Q: A leucine on a loop of Arabidopsis thaliana Methylesterase 10 is surrounded by side chains from a 77-residue minibinder.

The target sequence is: MTYQKQYQMQTHHMQQQQLHHFVFVHGSCHGAWCWFKLAAKLKLDGHRVTAIDLGGSGVDTRQLHEVRLVSAYLEPLMSFMESLPENEKVVLVGHSYGGIGTSLAMERFPTKVSVGIFLSAYMPHHDSPPAVLIQEYFTRLPEGFAMDCEFTFEEGLEHPPSSVLFGTSFLKEKAYSNCQLEDLELAMALMKPSWLYTKEMGGEDLITKERYGSGKRVFIVCEGDNVVPEEIQKWMISNYEPHEVKRIEEAGHMAMLTKPHELSQLLQEIAAKYN

The starting binder is: MKTRAERIAEYRELLREVREELAASGNDDFDLDALAKNKNFRFGFLGDPDPDDDDDPLDVLFRIIKKIFRTFYGPDD

Here is the predicted structure of the unmutated complex.
């Protein structure tokens, strides 16, 4: 790199003027690995990035039976948020089911989150248990939706499924339908089952108006999402209107893989606005 | 509009039929994990019994999942 190019890079960086700390929360069966393209782009622009592996996810070594409680599942996120100094704020980004973890983190650490970003994610109303949102999601899905997904019923058939593992056909045709083959192959290699935690999400006062409800929220609509269809995204937005709604065209479910440049730019714009 | 009690009664009848189907297939107890793994198993009572339809056992399982949510966690009205 010549001195001229290095100087121009430094000048451009200073003209952007604000650096942020982005914290990413993956959805069911995923892990921190799914954010790799987006993390690289944001780090190149000088931001801090923390991509969480929730309990039993990604490189976390706990097995499924060791994270039966949602507290064990969310422990890596909650411990990270607790470790932040009280005067530091992060941009907290949840994807898909990761919106539940995002919401609970905003409830526990409202002063440490400048904005919660819901990337085609579960965004519960502060006045209802998150289980209601999980119920609405499943009941609104079309026939044939689940394909080869594997479900378990450890509490029997008068309770929702306990855990899920996305199937190869479901990944190819729905979750990764517009992703490059390399992204699909990586996902198939790294997928792990996860609990749904529906019973625990039925508890009272898990999220409140005064804490989660006082936070700033932006919903990013992922057009073409075949896992959280746009109709369900719109329903969540109308059910609990966020401060802003943004859109990514032709995103599919895995926008961090299909549209990493557009998503990185959008996240930086949101971060600057809700600083 | 069905009451919650009526939905539960209907659902329990559906479960009884599923258990009978599983027993006839050689399963000793009702187990949706076994259903999800056994692509040859069919539940004619869960949907249209069209013999030309590709009733994947996993699609049948998903219909049961949606029924659980509507029955036990859905609105009463």
């Amino acid at each position: 790199m010549t001195y001229q190019k290095q100087y121009q890079m430094q000048t451009h960086h200073m003209q952007q003027q604000q650096l942020h700390h982005f914290v990413f929360v993956h959805g069911s069966c995923h892990g921190a690995w799914c954010w790799f393209k987006l993390a690289a782009k944001l780090k190149l622009d000088g931001h801090r990035v923390t991509a969480i592996d929730l309990g039993g996810s990604g490189v976390d070594t706990r097995q499924l039976h060791e994270v039966r409680l949602v507290s064990a599942y969310l422990e890596p996120l909650m411990s990270f948020m607790e470790s932040l100094p009280e005067n530091e704020k992060v941009v907290l980004v949840g994807h898909s089911y990761g919106g539940i973890g995002t919401s609970l983190a905003m409830e526990r650490f409202p002063t440490k989150v400048s904005v919660g970003i819901f990337l085609s994610a579960y965004m519960p109303h502060h006045d209802s248990p998150p289980a209601v949102l999980i119920q609405e999601y499943f009941t609104r899905l079309p026939e044939g939706f689940a394909m080869d997904c594997e479900f378990t019923f450890e509490e029997g058939l008068e309770h929702p499924p306990s855990s899920v593992l996305f199937g190869t056909s479901f990944l190819k045709e729905k979750a990764y339908s517009n992703c490059q083959l390399e992204d699909l192959e990586l996902a198939m290699a790294l997928m792990k089952p996860s609990w749904l935690y529906t019973k625990e999400m039925g508890g009272e006062d898990l999220i409140t108006k005064e804490r989660y409800g006082s936070g700033k929220r932006v919903f990013i609509v992922c057009e073409g999402d075949n896992v959280v269809p746009e109709e369900i995204q719109k329903w969540m937005i109308s059910n609990y209107e966020p401060h802003e709604v943004k859109r990514i065209e032709e995103a599919g479910h895995m926008a961090m893989l299909t549209k990493p440049h557009e998503l990185s730019q959008l996240l930086q714009e949101i971060a600057a606005k809700y600083n | 509009m069905k009451t919650r009690a009526e939905r539960i009664a209907e659902y329990r009848e559906l479960l009884r039929e599923v258990r009978e189907e599983l027993a006839a297939s050689g399963n000793d107890d009702f187990d949706l994990d076994a259903l999800a793994k056994n692509k040859n198993f069919r539940f004619g009572f869960l949907g249209d019994p069209d013999p030309d339809d590709d009733d994947d056992p996993l699609d049948v399982l998903f219909r049961i999942i949606k029924k659980i949510f509507r029955t036990f966690y859905g609105p009463d009205d």

How do they meet?

A: That leucine, target Leu157, touches binder Tyr11, Leu15, Phe30, Leu32 and Ile68. The binder's fourth helix also lays Phe62, Ile65 and Phe69 across a hydrophobic surface that includes target Phe138, Phe153 and Pro161. These structures and all the binding effects are model predictions, so experiments might show something different.

Q: Suppose the binder has glycine in place of Leu61 and leucine in place of Ile68. Both fourth-helix residues touch target Phe153, and Ile68 also meets Leu157, His159 and Pro160. Is it a poorer binder?

A: Yes, it is predicted to be poorer, so the start remains the working design. No reliable pose emerges. Glycine may cost packing and helix stability, but the two effects are not separated.

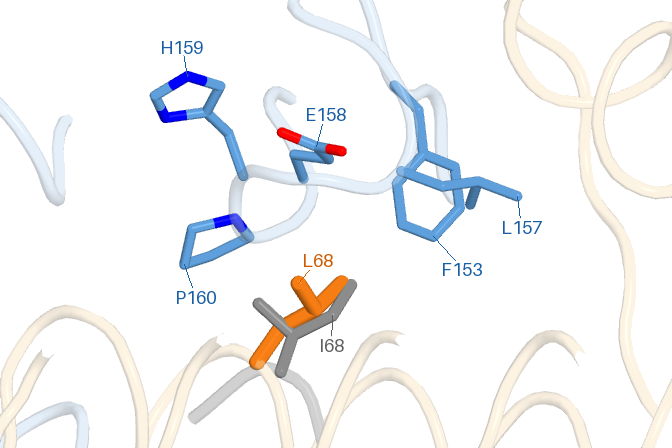
Leucine (new, orange) in place of binder Ile68 (old, gray), with target Phe153 and Leu157 through Pro160 in blue. Each close-up shows one of several predicted models, with close polar atoms joined by dashes; only those that persist from model to model count as bonds in the text.

Q: Explain what glutamate in place of Phe30 and tyrosine in place of Ile68 do. Binder Phe30 sits in a loop and shares target Leu157 with Ile68.

A: They greatly impair predicted binding, leaving the binder's placement uncertain. A charge beside the target leucine could be responsible, as could a bulky ring at 68.

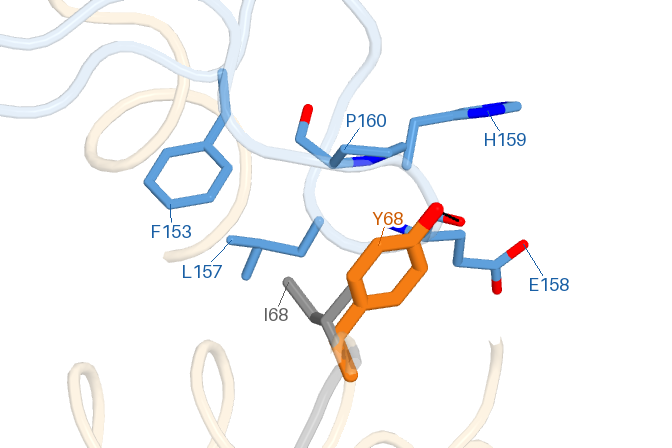
Tyrosine in place of binder Ile68, with target Phe153, Leu157 and Pro160.

Q: Is arginine in place of Leu58 a gain or a loss? This fourth-helix leucine rests against target Met147 and Asp148.

A: A predicted gain, and it enters the working design. Arg58 has no lasting target contact, so contacts alone do not explain it. Positive charge may suit the acidic surroundings of target Asp148.

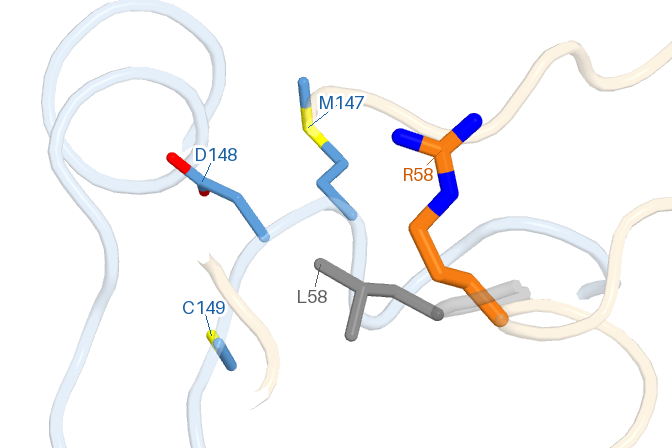
Arginine in place of binder Leu58, with target Met147, Asp148 and Cys149.

Q: Suppose there is isoleucine in place of Ala36, which touches target Leu157 from the second helix. Does binding suffer?

A: Yes, the mutant is modelled as poorer, and alanine stays. Isoleucine reaches target Phe153 as well as Leu157, but its branched bulk may fit awkwardly or favor the helix less.

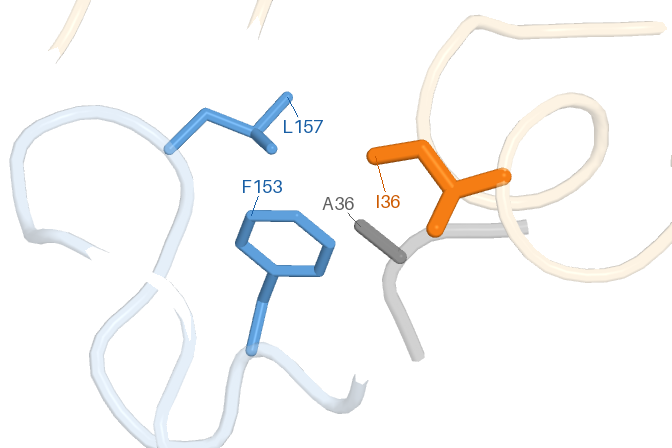
Isoleucine in place of binder Ala36, with target Phe153 and Leu157 and the old binder overlaid on the new pose.

Q: What do asparagine in place of Lys39 and glutamine in place of Phe69 do? Third-helix Lys39 touches target Glu154, near the target's similarly charged Arg68. Fourth-helix Phe69 contacts target Ile134, Gln135, Phe138, Pro160 and Pro161.

A: They severely impair computed binding, and no dependable complex forms. Putting a polar amide in a largely hydrophobic pocket is a plausible cause, though position 39 may contribute.

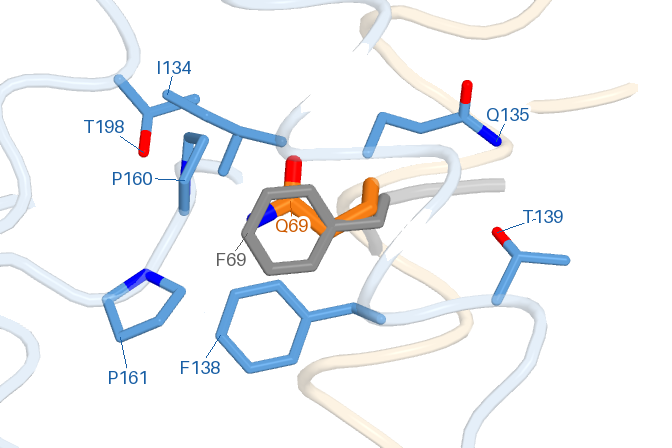
Glutamine in place of binder Phe69, with target Ile134, Phe138, Pro160 and Pro161.

Q: Binder Ile65 sits against target Phe138, Phe151, Phe153 and Pro161. Is methionine in its place a gain or a loss?

A: A loss, by prediction. Methionine keeps those partners, but binder Phe62 loses target Phe138, and binder Asp59 comes near the likewise negative target Glu143. The longer side chain may disturb how the helix sits.

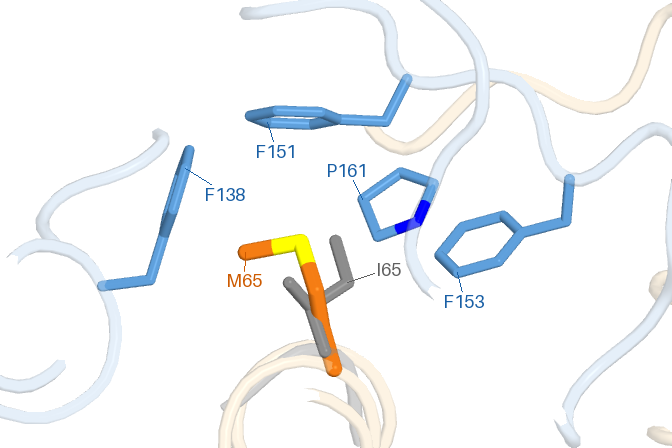
Methionine in place of binder Ile65, with target Phe138, Phe151, Phe153 and Pro161.

Q: Suppose the binder has valine in place of Lys39, beside target Glu154 and Arg68, and tyrosine in place of Pro75, a loop residue grazing target Gln135. Is it poorer?

A: Yes, much poorer in the model, with no settled pose. Both mutants at 39 give up a lysine beside target Glu154, which may matter, but neither changes it alone.

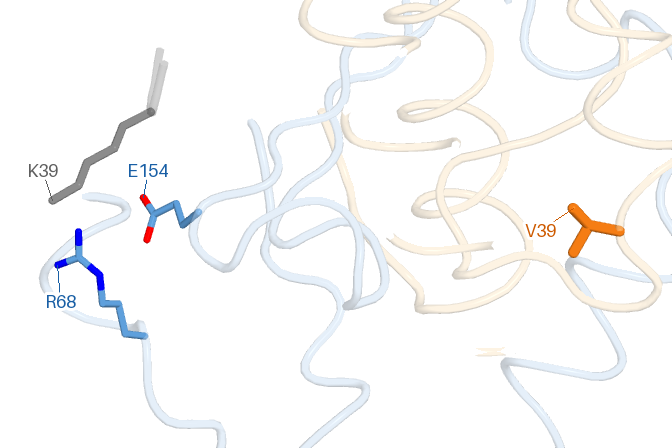
Valine in place of binder Lys39, overlaid on the earlier pose, with target Arg68 and Glu154.

Q: Explain the effect of arginine in place of Gly44 with leucine in place of Ile68. Third-helix Gly44 brushes target Asp148 and Glu150, while Ile68 currently contacts target Leu157, His159 and Pro160.

A: They greatly enhance predicted binding, and both join the working design. Arg44 has no consistent partner, and Leu68 keeps only target Pro160. Binder Phe30 and Leu35 pick up target Leu157, and Leu15 picks up Glu158. Meanwhile binder Arg12, Leu61 and Ile65 lose packing against target Glu158, Phe153 and Phe138, respectively.

Arginine may steady its helix and complement nearby acids, or leucine may let the target loop settle differently. Neither earns sole credit, though the earlier loss with Leu68 now points toward Gly61.

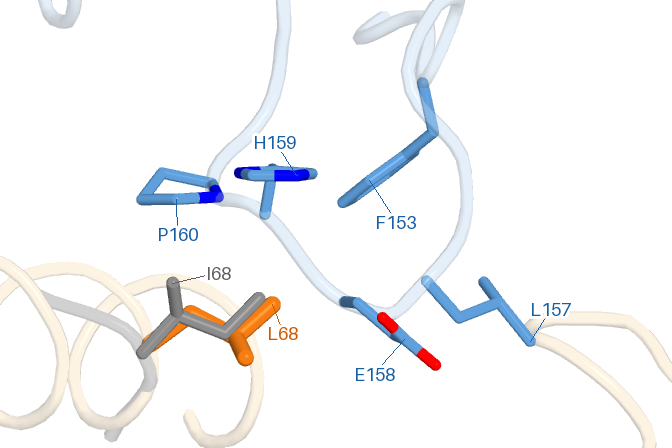
Leucine in place of binder Ile68, with target Phe153 and Leu157 through Pro160.

Q: Is alanine in place of Leu32, with tryptophan in place of Leu68, a gain or a loss? Second-helix Leu32 touches target Phe153 and Leu157, and Leu68 touches Pro160.

A: A large predicted loss, without a trustworthy pose. Alanine may leave a hollow, and tryptophan may crowd the target loop.

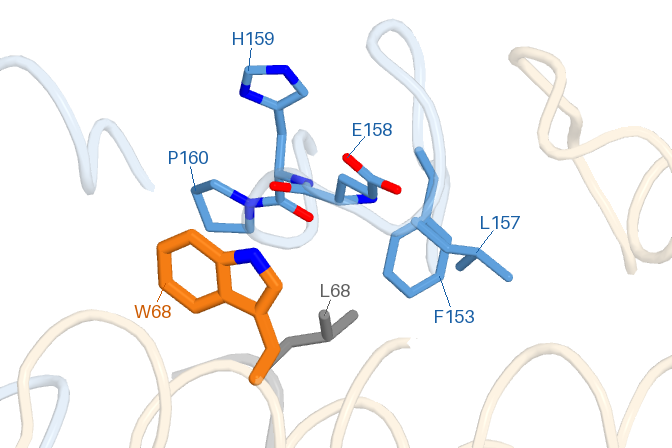
Tryptophan in place of binder Leu68, with target Phe153, Leu157 and Pro160.

Q: Suppose the binder's loops carry aspartate in place of both Asn27 and Gly47, neither of which holds on to the target. Is binding poorer?

A: No, it is expected to be about as good, and the working design is unchanged. The aspartates also form no stable contacts, which probably explains the tolerance.

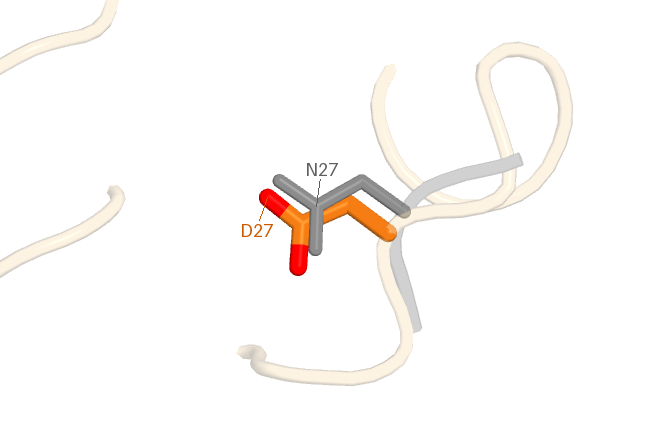
Aspartate in place of binder Asn27, with no target residue near enough to draw.

Q: What do arginine in place of Ile8 and glutamate in place of Ala24 do? Both first-helix positions lack regular target contact.

A: They sharply impair modelled binding. Neither new residue engages the target, yet binder Leu15, Phe30 and Phe62 lose target Glu158, Leu157 and Phe151, respectively, while Leu68 gains His159. The effect seems indirect, perhaps through the binder's own packing.

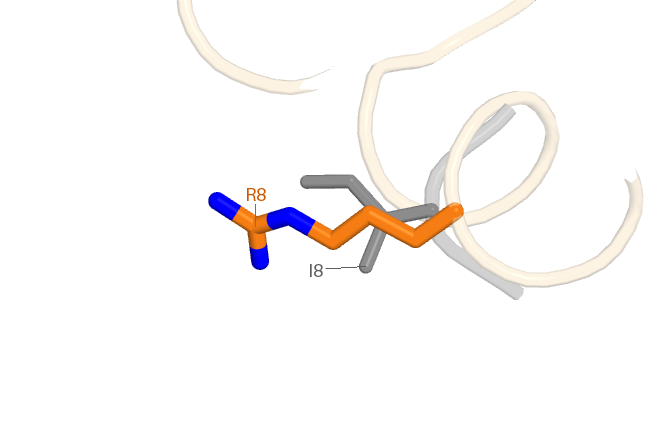
Arginine in place of binder Ile8, with no target residue near enough to draw.

Q: Is glutamate in place of first-helix Ala5, with asparagine in place of loop residue Asp54, a gain or a loss? Neither has a steady target partner.

A: Seemingly a wash in the predictions, and neither is kept. Both positions remain off the interface, where these charge changes apparently matter little.

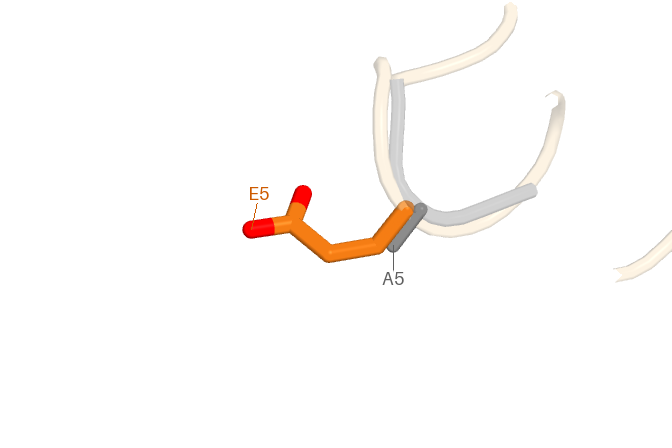
Glutamate in place of binder Ala5, with no target residue near enough to draw.

Q: Suppose there is methionine in place of Leu68, against target Pro160, and tyrosine in place of Gly74, a loop residue skimming target Gln135. Is the binder poorer?

A: Yes, it is predicted to be far poorer. Met68 touches target Glu158, His159 and Pro160, and Tyr74 hydrogen-bonds to target Glu136, but the pose shifts. Binder Leu61 and Ile65 regain target Phe153 and Phe138, while Leu15, Phe30 and Leu32 lose target Glu158, Leu157 and Phe153, respectively. The new contacts apparently cannot repay a looser hold around that loop.

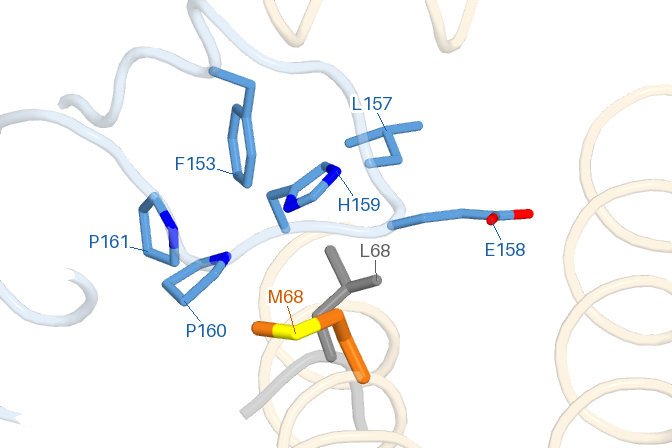
Methionine in place of binder Leu68, with target Phe153 and Leu157 through Pro161.

Q: Explain what phenylalanine in place of Leu15 and proline in place of Phe72 do. First-helix Leu15 contacts target Leu157 and Glu158, and fourth-helix Phe72 covers target Glu158 through Pro160.

A: They badly impair computed binding, and no clear docking remains. Proline removes the ring and probably disrupts the helix, while phenylalanine may overfill position 15.

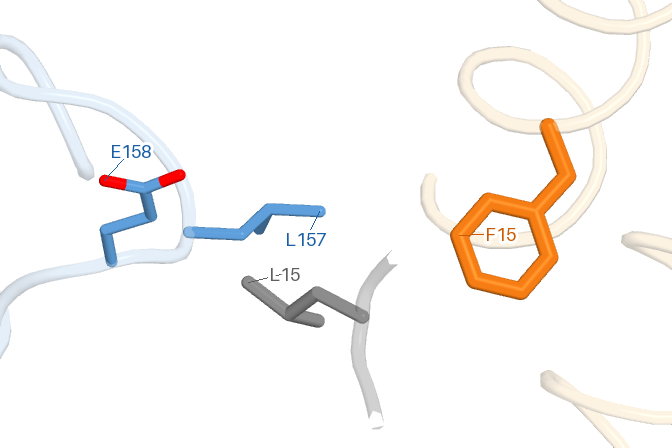
Phenylalanine in place of binder Leu15, overlaid on the earlier pose, with target Leu157 and Glu158.

Q: Is valine in place of both Phe62 and Leu68 a gain or a loss? Binder Phe62 nestles among target Phe138, Leu141, Phe145, Ala146 and Phe151, and Leu68 meets Pro160.

A: A heavy predicted loss, with no convincing pose. Valine is short and less suited to helices, so it may underfill either site or weaken the fourth helix.

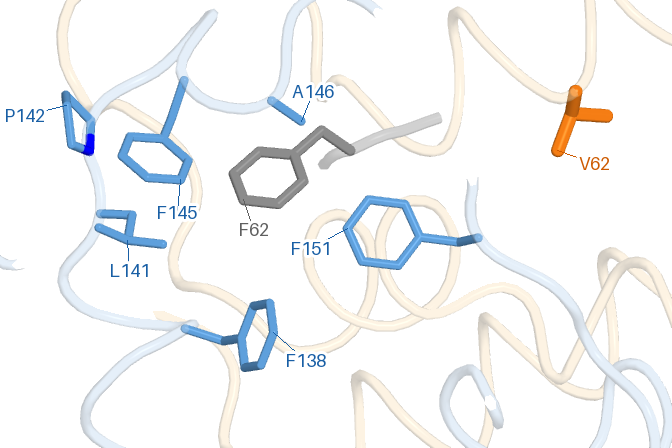
Valine in place of binder Phe62, overlaid on the earlier pose, with target Phe138, Leu141, Phe145 and Phe151.

Q: Which design is best overall?

A: The one with arginine in place of both Leu58 and Gly44, and leucine in place of Ile68. It is predicted to bind far better than the start, with a confidently modelled interface.

Its sequence is: MKTRAERIAEYRELLREVREELAASGNDDFDLDALAKNKNFRFRFLGDPDPDDDDDPRDVLFRIIKKLFRTFYGPDD

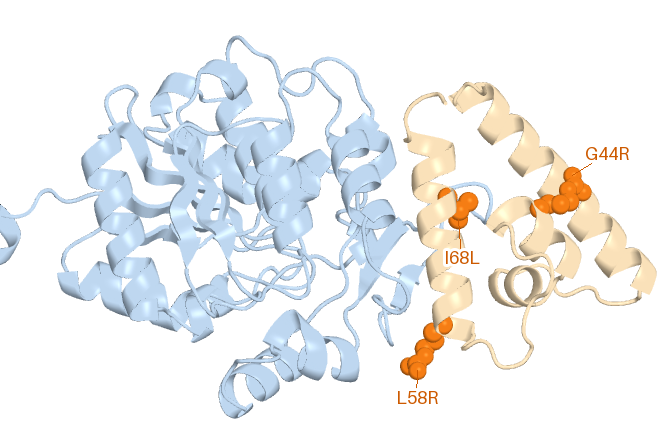
The final complex, with the target pale blue, the binder pale orange and the substituted Arg44, Arg58 and Leu68 as orange spheres.

Q: What does this target want from a binder?

A: The predictions favor a hydrophobic helix face, with phenylalanines at binder positions 62 and 69 around target Phe138, and isoleucine rather than methionine at 65 against target Phe151 and Phe153. Binder Leu68, Phe72 and Tyr73 cover target Pro160.

They also favor enclosing target Leu157 with binder Tyr11, Leu15, Phe30, Leu32 and Leu35, while keeping position 36 small. Tyr11 hydrogen-bonds to that leucine's backbone, and binder Arg12 forms a salt bridge with target Glu158. Arginine suits position 58, and possibly 44, near acidic target residues.

They argue against polar or shortened side chains at the main hydrophobic contacts, large rings at 68, glycine or proline within the fourth helix, and charges at 8 and 24 together, although these warnings all come from paired substitutions. Added contacts seem a poor trade when they loosen the hold around target Leu157.